# Mutating a minibinder against a KTSC domain-containing protein

The surface that the binder covered on this target, a KTSC domain-containing protein from *Leptolinea*, consisted of a short piece of strand, the loop following it, and a long stretch of loop near the C-terminus.

Target sequence: MTSKKIDGIIETARYDPEGKISLVRVYEKRGSTFSDLVLLTREQFISKLRTGKKFYVGKRIPYQASTFELGDPVSTADRSGFEVVISGPGRGIHDYLPDVPLF

Starting binder, a 78-residue minibinder: NKEEILEDIEHLIFMFKYFLNNGYELKEGLGRLFERSKEYVGVSDEEIEKAKKNKKERKRLIKKLIKLLEKEYERRKQ

Folding the sequences together gives this model.
Amino acid sequence: MTSKKIDGIIETARYDPEGKISLVRVYEKRGSTFSDLVLLTREQFISKLRTGKKFYVGKRIPYQASTFELGDPVSTADRSGFEVVISGPGRGIHDYLPDVPLF
Amino acid sequence: NKEEILEDIEHLIFMFKYFLNNGYELKEGLGRLFERSKEYVGVSDEEIEKAKKNKKERKRLIKKLIKLLEKEYERRKQ
């Protein structure tokens, strides 16, 4: 059985007034552990997704090293000619990570 | 189609809650959210214009629309 590849975990997101993700805070895989929170812009985040990095919605479990509660995978999709950021089976035409808290 | 509509309403609610919590000044994005809301709930041009001009009216309309959209979501989901 092949274990799931996890390159990053999205903990929180910020949206601009037009409803596009502007920033995400993520943990990035660094060898066998994960980084502290890293702030990424939308373009930086999409760039990582386009290079094949596997990100999941999730939350760090406090007081436990590199331990996370994972949610849905995050991907991009083409919706009527616009690239959007979605989680799981998202079908809308907007950037939308419903299970990711705001910051 | 039903799932797409529900997700659109859900996104509207999510974005209005975002603005309510962050105290954003009026931007084109918020105006577009008010206009998108007309697709699902009754909101007048007068209400929208008041919200564009006055921060207290803006917060009031956002709170009102969240409640109306949540009710419409549940109505359509059944």

All structures and binding effects described here came from computation, with no laboratory measurement. Each trial mutated the reference, meaning the best design so far, and was compared with it. The first reference was the starting binder, which could not be placed on the target with confidence.

## The binder's first helix and adjoining loop

Trial 1 made Lys27Phe, in the loop after the first helix, and the design ranked about the same. An aromatic ring replaced a flexible, positive side chain but found no lasting contact with the target. The reference kept its lysine.

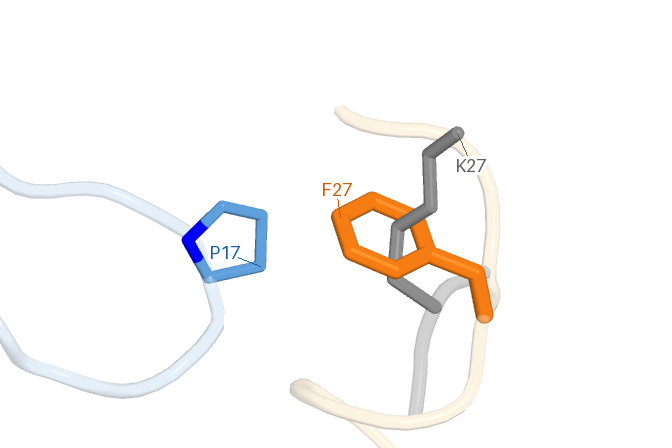
Binder mutation Lys27Phe with target Pro17, showing the old side chain in gray, the new one in orange and the target in blue. Throughout, dashed lines are the polar contacts of just the one model drawn; the text goes by what most predictions agree on, which may be fewer bonds.

Trial 2 combined Glu3Leu, Glu7Pro and Phe14Tyr in the first helix and was predicted to weaken binding. The pose remained uncertain. Proline lacks the backbone NH that helps hold a helix together, so it was a plausible culprit, though it was not tested alone. The set was dropped.

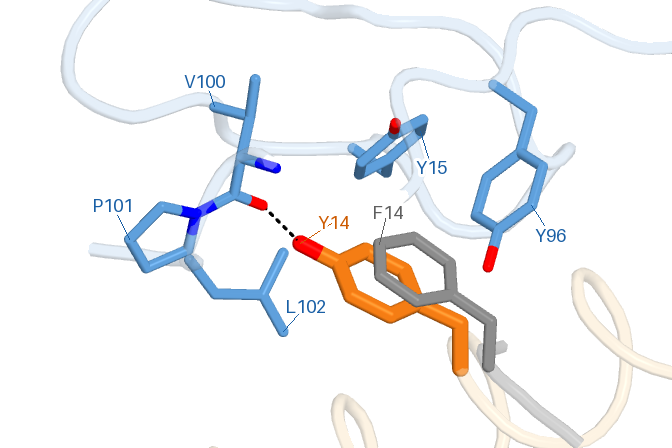
Binder mutation Phe14Tyr with target Tyr15, Tyr96 and Leu102.

In trial 3, Met15His and Tyr18His were computed to be unfavorable and were discarded. Both put a more polar side chain on the first helix, perhaps at the expense of greasy surface, but there was no reliable pose in which to check this.

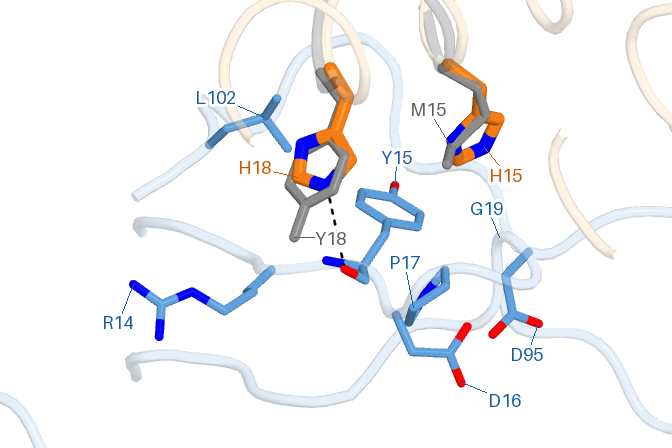
Binder mutations Tyr18His and Met15His with target Arg14, Tyr15, Pro17 and Leu102.

With Glu7Asp and Asp8His, trial 4 ranked worse. One mutation shortened an acidic side chain on the first helix, and the other removed the neighboring negative charge. No dependable contacts explained the result, and neither was kept.

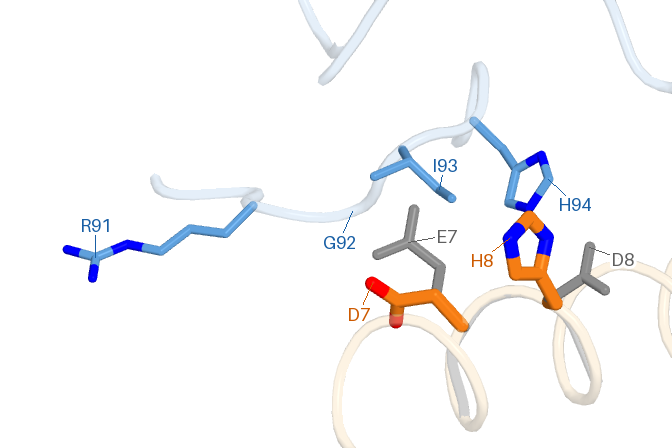
Binder mutations Glu7Asp and Asp8His with target Arg91, Gly92 and His94, the old binder overlaid on the new pose.

Trial 5 introduced Glu4Leu, Glu10Phe and His11Leu, and the modelled interaction got weaker. Trading these polar side chains for hydrophobic ones along the first helix left the binder's placement unresolved. The starting binder remained the reference.

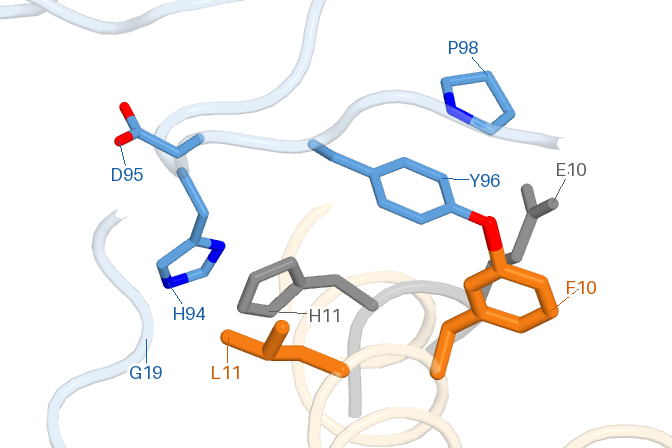
Binder mutations His11Leu and Glu10Phe with target His94, Asp95 and Tyr96.

Trial 6 paired Phe14Met in the first helix with Gly29Lys in the loop and was predicted to strengthen binding. A credible pose emerged, with binder Met14 nestled against target Tyr15, Tyr96 and Leu102, and binder Lys29 against target Pro17. Flexible methionine may have fitted that hydrophobic cluster better than a rigid ring, although the two mutations were never separated. Both entered the reference.

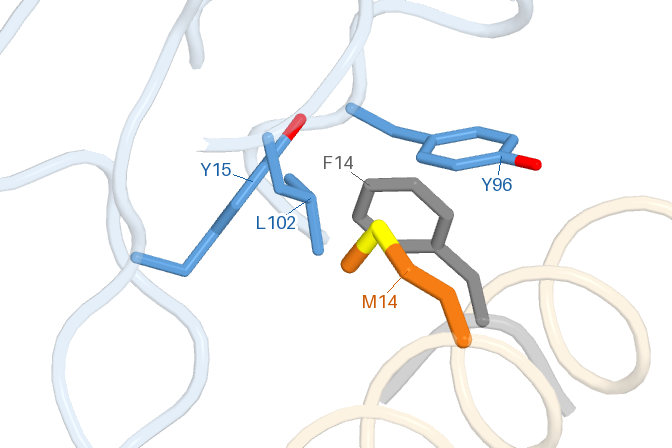
Binder mutation Phe14Met with target Tyr15, Tyr96 and Leu102.

## Around target His94 and Tyr96

Trial 7 tested His11Trp and Phe19His, both in the first helix, and ranked worse. Binder His11 had hydrogen-bonded to the backbone of target Gly19 and Asp95 while resting against Gly19, His94 and Tyr96. Binder Phe19 had lain against target Pro17, a natural partner for an aromatic ring. The variant had no trustworthy pose and was set aside.

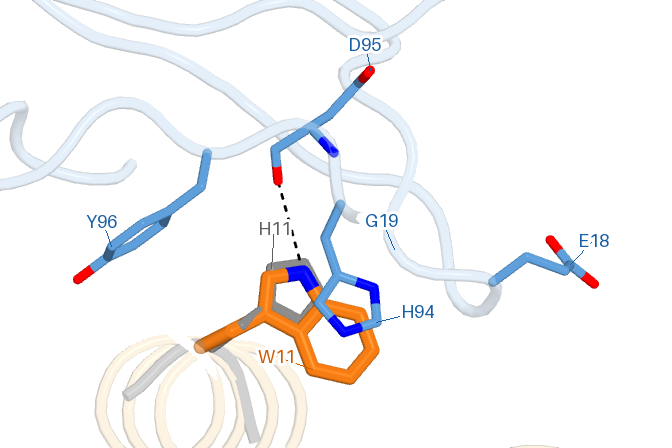
Binder mutation His11Trp with target Gly19, His94, Asp95 and Tyr96.

In trial 8, His11Trp came with Asn22Arg, near the end of the same helix, and the pair was predicted to diminish binding. Binder Asn22 had no stable contact to lose, so suspicion fell on the bulky tryptophan replacing a well-connected histidine. The pose became uncertain, and the reference stood.

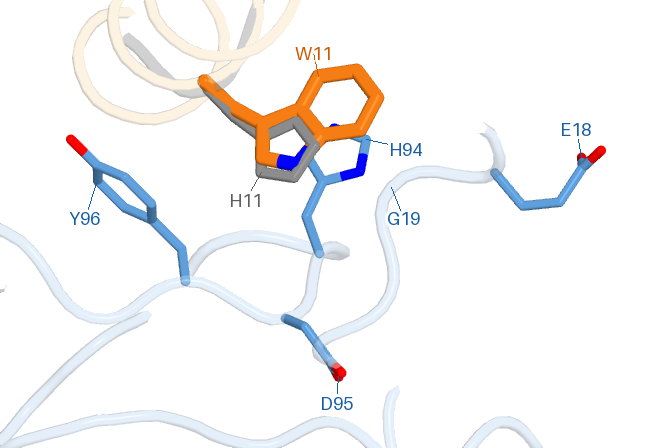
Binder mutation His11Trp with target Glu18, Gly19, His94 and Tyr96.

Trial 9 made only Arg36Ile, in the second helix, and was computed to be strongly unfavorable. Binder Arg36 had leaned on target His94; with isoleucine, the whole pose became doubtful. A short, branched, nonpolar side chain probably could not replace arginine's reach and polar tip. Arg36 stayed.

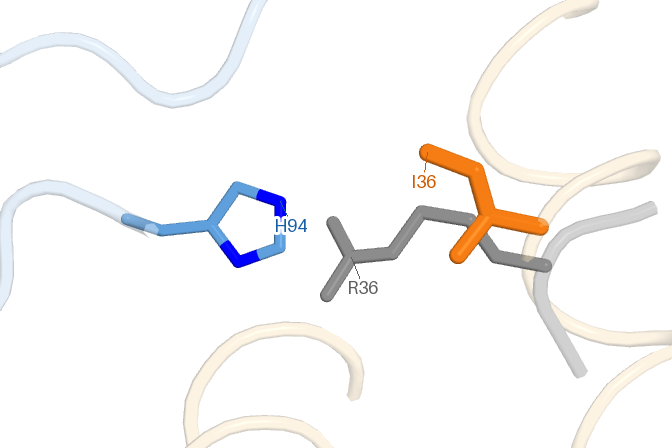
Binder mutation Arg36Ile with target His94.

Trial 10 brought together Glu7Met, His11Trp and Asn22Arg, and the modelled interaction weakened. Binder Glu7 had sat along target Gly90, Arg91 and Gly92, hydrogen-bonding to the backbone of the latter two. Methionine has no carboxylate to accept such bonds, which may have contributed to the loss of a clear pose. Nothing was carried forward.

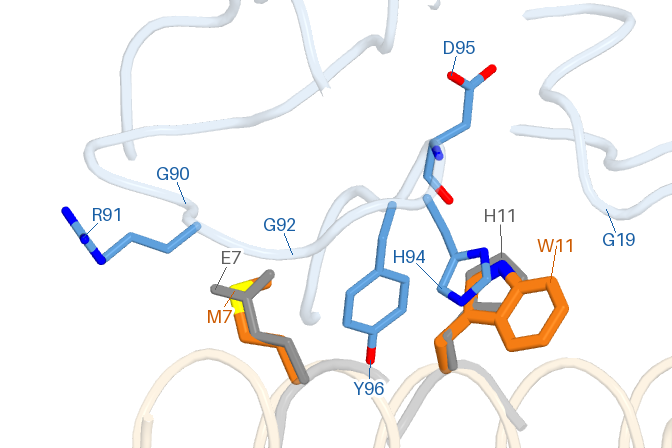
Binder mutations Glu7Met and His11Trp with target Arg91, Gly92, His94 and Tyr96.

Trial 11 used just Glu7Met and His11Trp and ranked far worse than the reference. The same backbone-bonding side chains were replaced, and again no reliable pose remained, so the pair was rejected. The milder decline in trial 10 suggested that Arg22 had offset some of the cost.

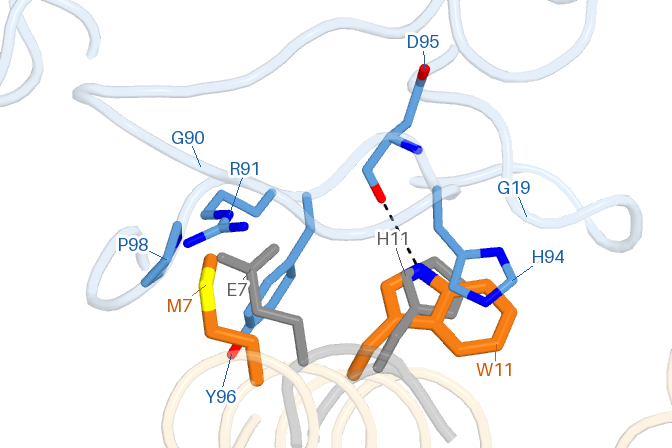
Binder mutations His11Trp and Glu7Met with target Arg91, His94, Asp95 and Tyr96.

## The target's strand and neighboring loop

In trial 12, Met15Ile and Asn22Arg, both on the first helix, were predicted to boost binding. Binder Ile15 kept methionine's contacts with target Tyr15 and Gly19 but gave up Pro17. Binder Arg22 reached farther than asparagine, hydrogen-bonding to the backbone of target Phe103 despite approaching the like charge of target Arg14. Binder Tyr18 and Phe19 also gained contacts with target Arg14 and Asp16, respectively. Broader coverage may have outweighed the repulsion, and the pair joined the reference.

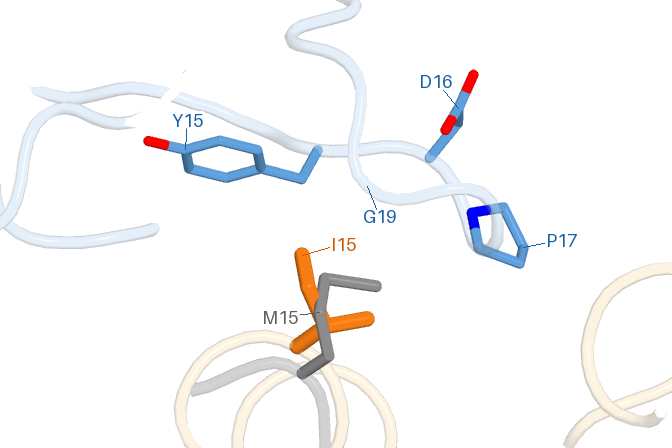
Binder mutation Met15Ile with target Tyr15, Pro17 and Gly19.

Trial 13 changed the second helix with Arg32Ile and Arg36Gln, and the modelled interaction became much weaker. Binder Arg32 had only grazed target Glu18, while Arg36 had lain against target His94. The pose was no longer dependable. Together with trial 9, this suggested that even a polar substitute could not stand in for Arg36, though Ile32 may have shared the blame. Both were discarded.

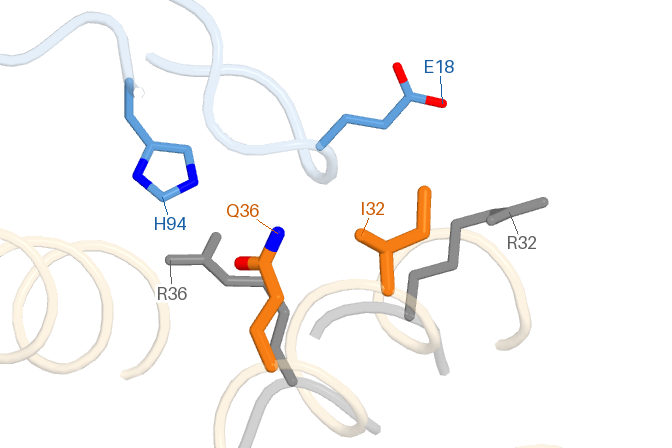
Binder mutations Arg36Gln and Arg32Ile with target Glu18 and His94.

After Ile15Val and Arg32Ala in trial 14, predicted binding was essentially unchanged. The smaller binder Val15 retained target Gly19 but lost Tyr15, and binder Ala32 no longer brushed target Glu18. New contacts, binder Glu4 with target Arg91 and binder Leu30 with target Pro17, may have compensated. Arg32 thus appeared dispensable, but the reference was left as it was.

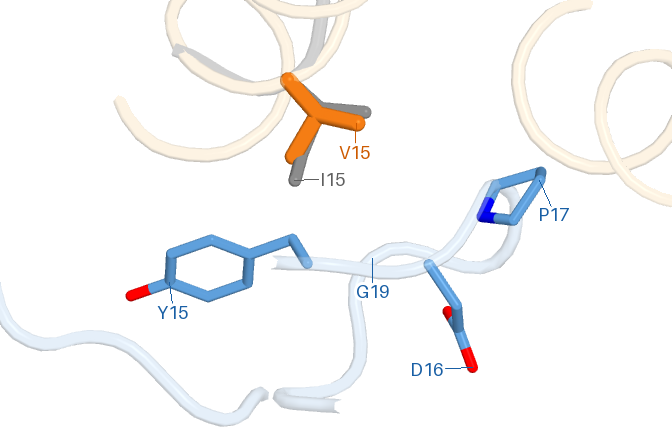
Binder mutation Ile15Val with target Tyr15, Pro17 and Gly19.

Trial 15 combined His11Trp and Asn21Phe in the first helix with Leu30Asn in the loop and was computed to be favorable. Binder Trp11 lay against target Gly19, His94 and Tyr96, keeping histidine's hydrogen bond to the Asp95 backbone but not the one to Gly19. At binder positions that had lacked stable contacts, Phe21 skimmed target Phe103, and Asn30 touched target Pro17 and bonded to its backbone.

Elsewhere, binder Tyr24 gained a hydrogen bond to the backbone of target Tyr15, while binder Arg22 lost its bond to target Phe103 and settled against target Arg14. All three mutations were carried forward. Every earlier variant containing Trp11 had ranked worse, so its value may have depended on its companions, or they may have supplied the gain.

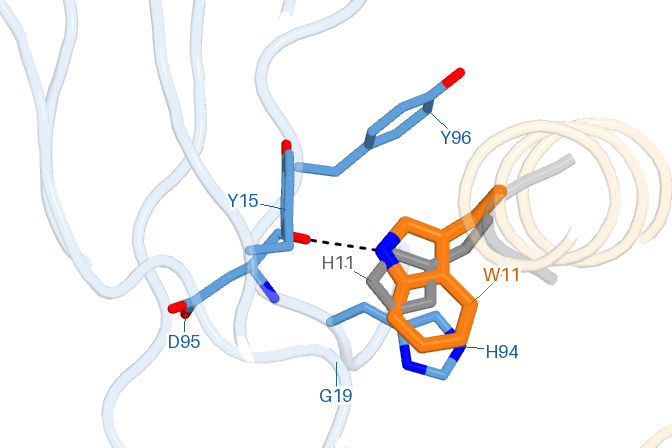
Binder mutation His11Trp with target Tyr15, Gly19, His94, Asp95 and Tyr96.

Trial 16, comprising Phe19Trp, Phe21Leu and Tyr24Ala, was predicted to weaken binding sharply. In the first helix, binder Trp19 lost phenylalanine's contact with target Pro17, and Leu21 lost the faint one with target Phe103. In the loop, binder Ala24 could neither bond to the target's Tyr15 backbone nor cover its Asp16 and Pro17. Gains elsewhere, including binder Lys27 against target Pro17, apparently could not replace this aromatic cover. The set was dropped.

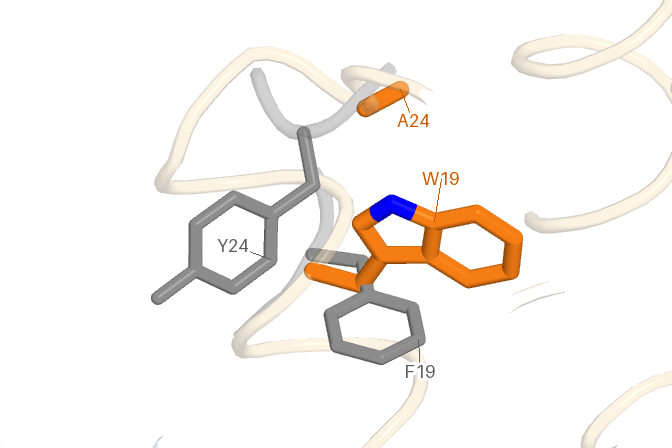
Binder mutations Tyr24Ala and Phe19Trp, the old binder overlaid on the new pose, with no target residue near enough to draw.

Trial 17 made the single loop mutation Glu25Tyr and ranked better. Neither side chain held a lasting contact with the target. Binder Lys29 even lost a salt bridge to target Glu18, and binder Asn30 lost its hydrogen bond to target Pro17. The contacts therefore did not explain the gain, which might have reflected the loop's shape or the removal of a negative charge. Tyr25 entered the reference.

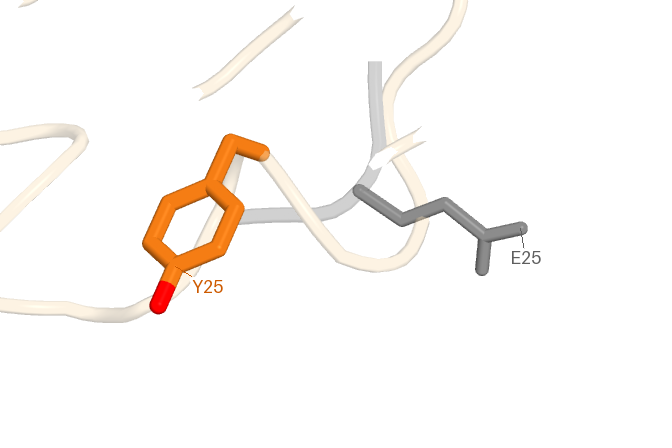
Binder mutation Glu25Tyr, with no target residue near enough to draw.

## Along the binder's helices

With Ile15Val and Arg22Tyr in the first helix and Leu33Met in the second, trial 18 was computed to be highly unfavorable. Binder Val15 lost target Tyr15 and only grazed Gly19. Binder Tyr22 traded target Arg14 for packing and a backbone hydrogen bond at Phe103. Binder Met33 brushed target Glu18 as well as the Pro17 that leucine had skimmed.

Other hydrogen bonds formed, but those from binder Glu10, Tyr18 and Tyr24 to target Tyr96, Phe103 and Tyr15, respectively, disappeared. Relieving a like-charge pairing had not sufficed, perhaps because the wider network shifted. Val15 had been tolerated in trial 14, so it was not an obvious sole cause. The reference was retained.

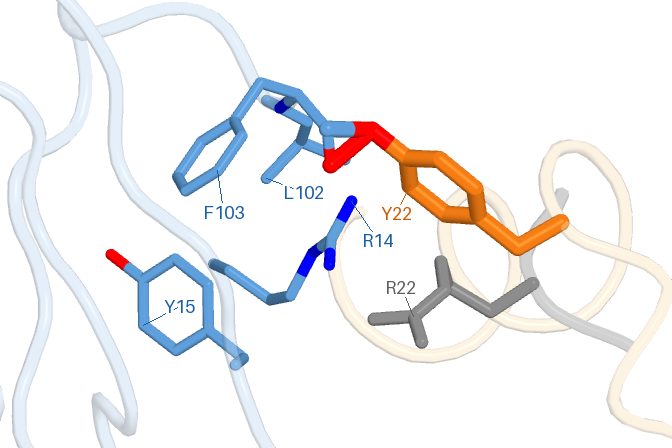
Binder mutation Arg22Tyr with target Arg14, Tyr15, Leu102 and Phe103.

Trial 19 applied Glu7Asp, Trp11Phe and Arg22Met to the first helix and ranked far worse. No convincing pose survived. The shorter Asp7 may not have reached the backbone of target Arg91 and Gly92, Phe11 lacked a ring NH to offer target Asp95, and Met22 replaced the arginine that had rested on target Arg14. Their separate effects were unknown, and none was kept.

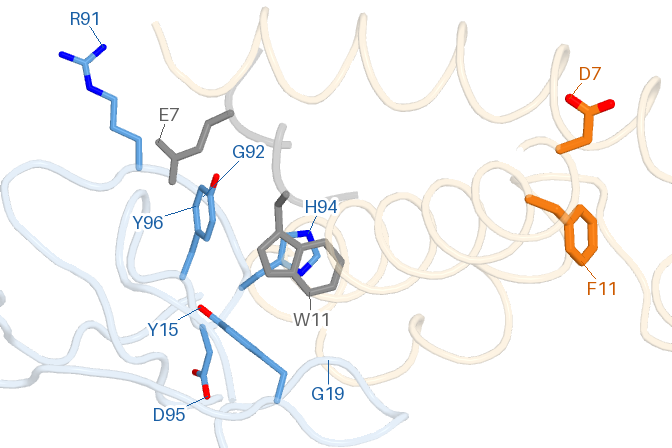
Binder mutations Trp11Phe and Glu7Asp with target Arg91, Gly92, Asp95 and Tyr96, the variant overlaid on the earlier design's pose.

## The interface as a whole

The best design came from trial 17. It ranked far better than the start, had a confidently predicted interface, and carried His11Trp, Phe14Met, Met15Ile, Asn21Phe, Asn22Arg, Glu25Tyr, Gly29Lys and Leu30Asn.

Final binder: NKEEILEDIEWLIMIFKYFLFRGYYLKEKNGRLFERSKEYVGVSDEEIEKAKKNKKERKRLIKKLIKLLEKEYERRKQ

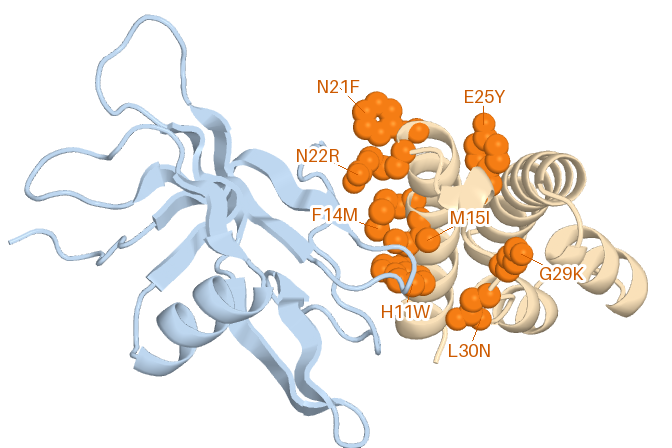
The final complex, with the target in pale blue, the binder in pale orange and side chains that differ from the start as orange spheres.

The predictions favored a hydrophobic center on the binder's first helix: flexible Met14 against target Tyr15, Tyr96 and Leu102, nonpolar Ile15 against target Tyr15, and aromatic Tyr18 across target Arg14, Tyr15 and Leu102. Binder position 11 appeared to need a ring with an NH, histidine or tryptophan depending on context, to touch target His94 and Tyr96 while bonding to the Asp95 backbone.

On one flank, they favored polar side chains with enough reach: binder Glu7 for the backbone of target Arg91 and Gly92, Glu10 for target Tyr96, and Asp8 and Arg36 for target His94. On the other, they favored binder Phe19 and Tyr24 over target Pro17, and tolerated binder Arg22 beside target Arg14. Binder Tyr25 helped without a steady contact.

The changes to avoid, according to these predictions, were replacing Arg36, shortening Glu7 or making it nonpolar, and disturbing the aromatic cover over target Pro17. Of these warnings, only the one for Arg36 rested on a mutation tested alone.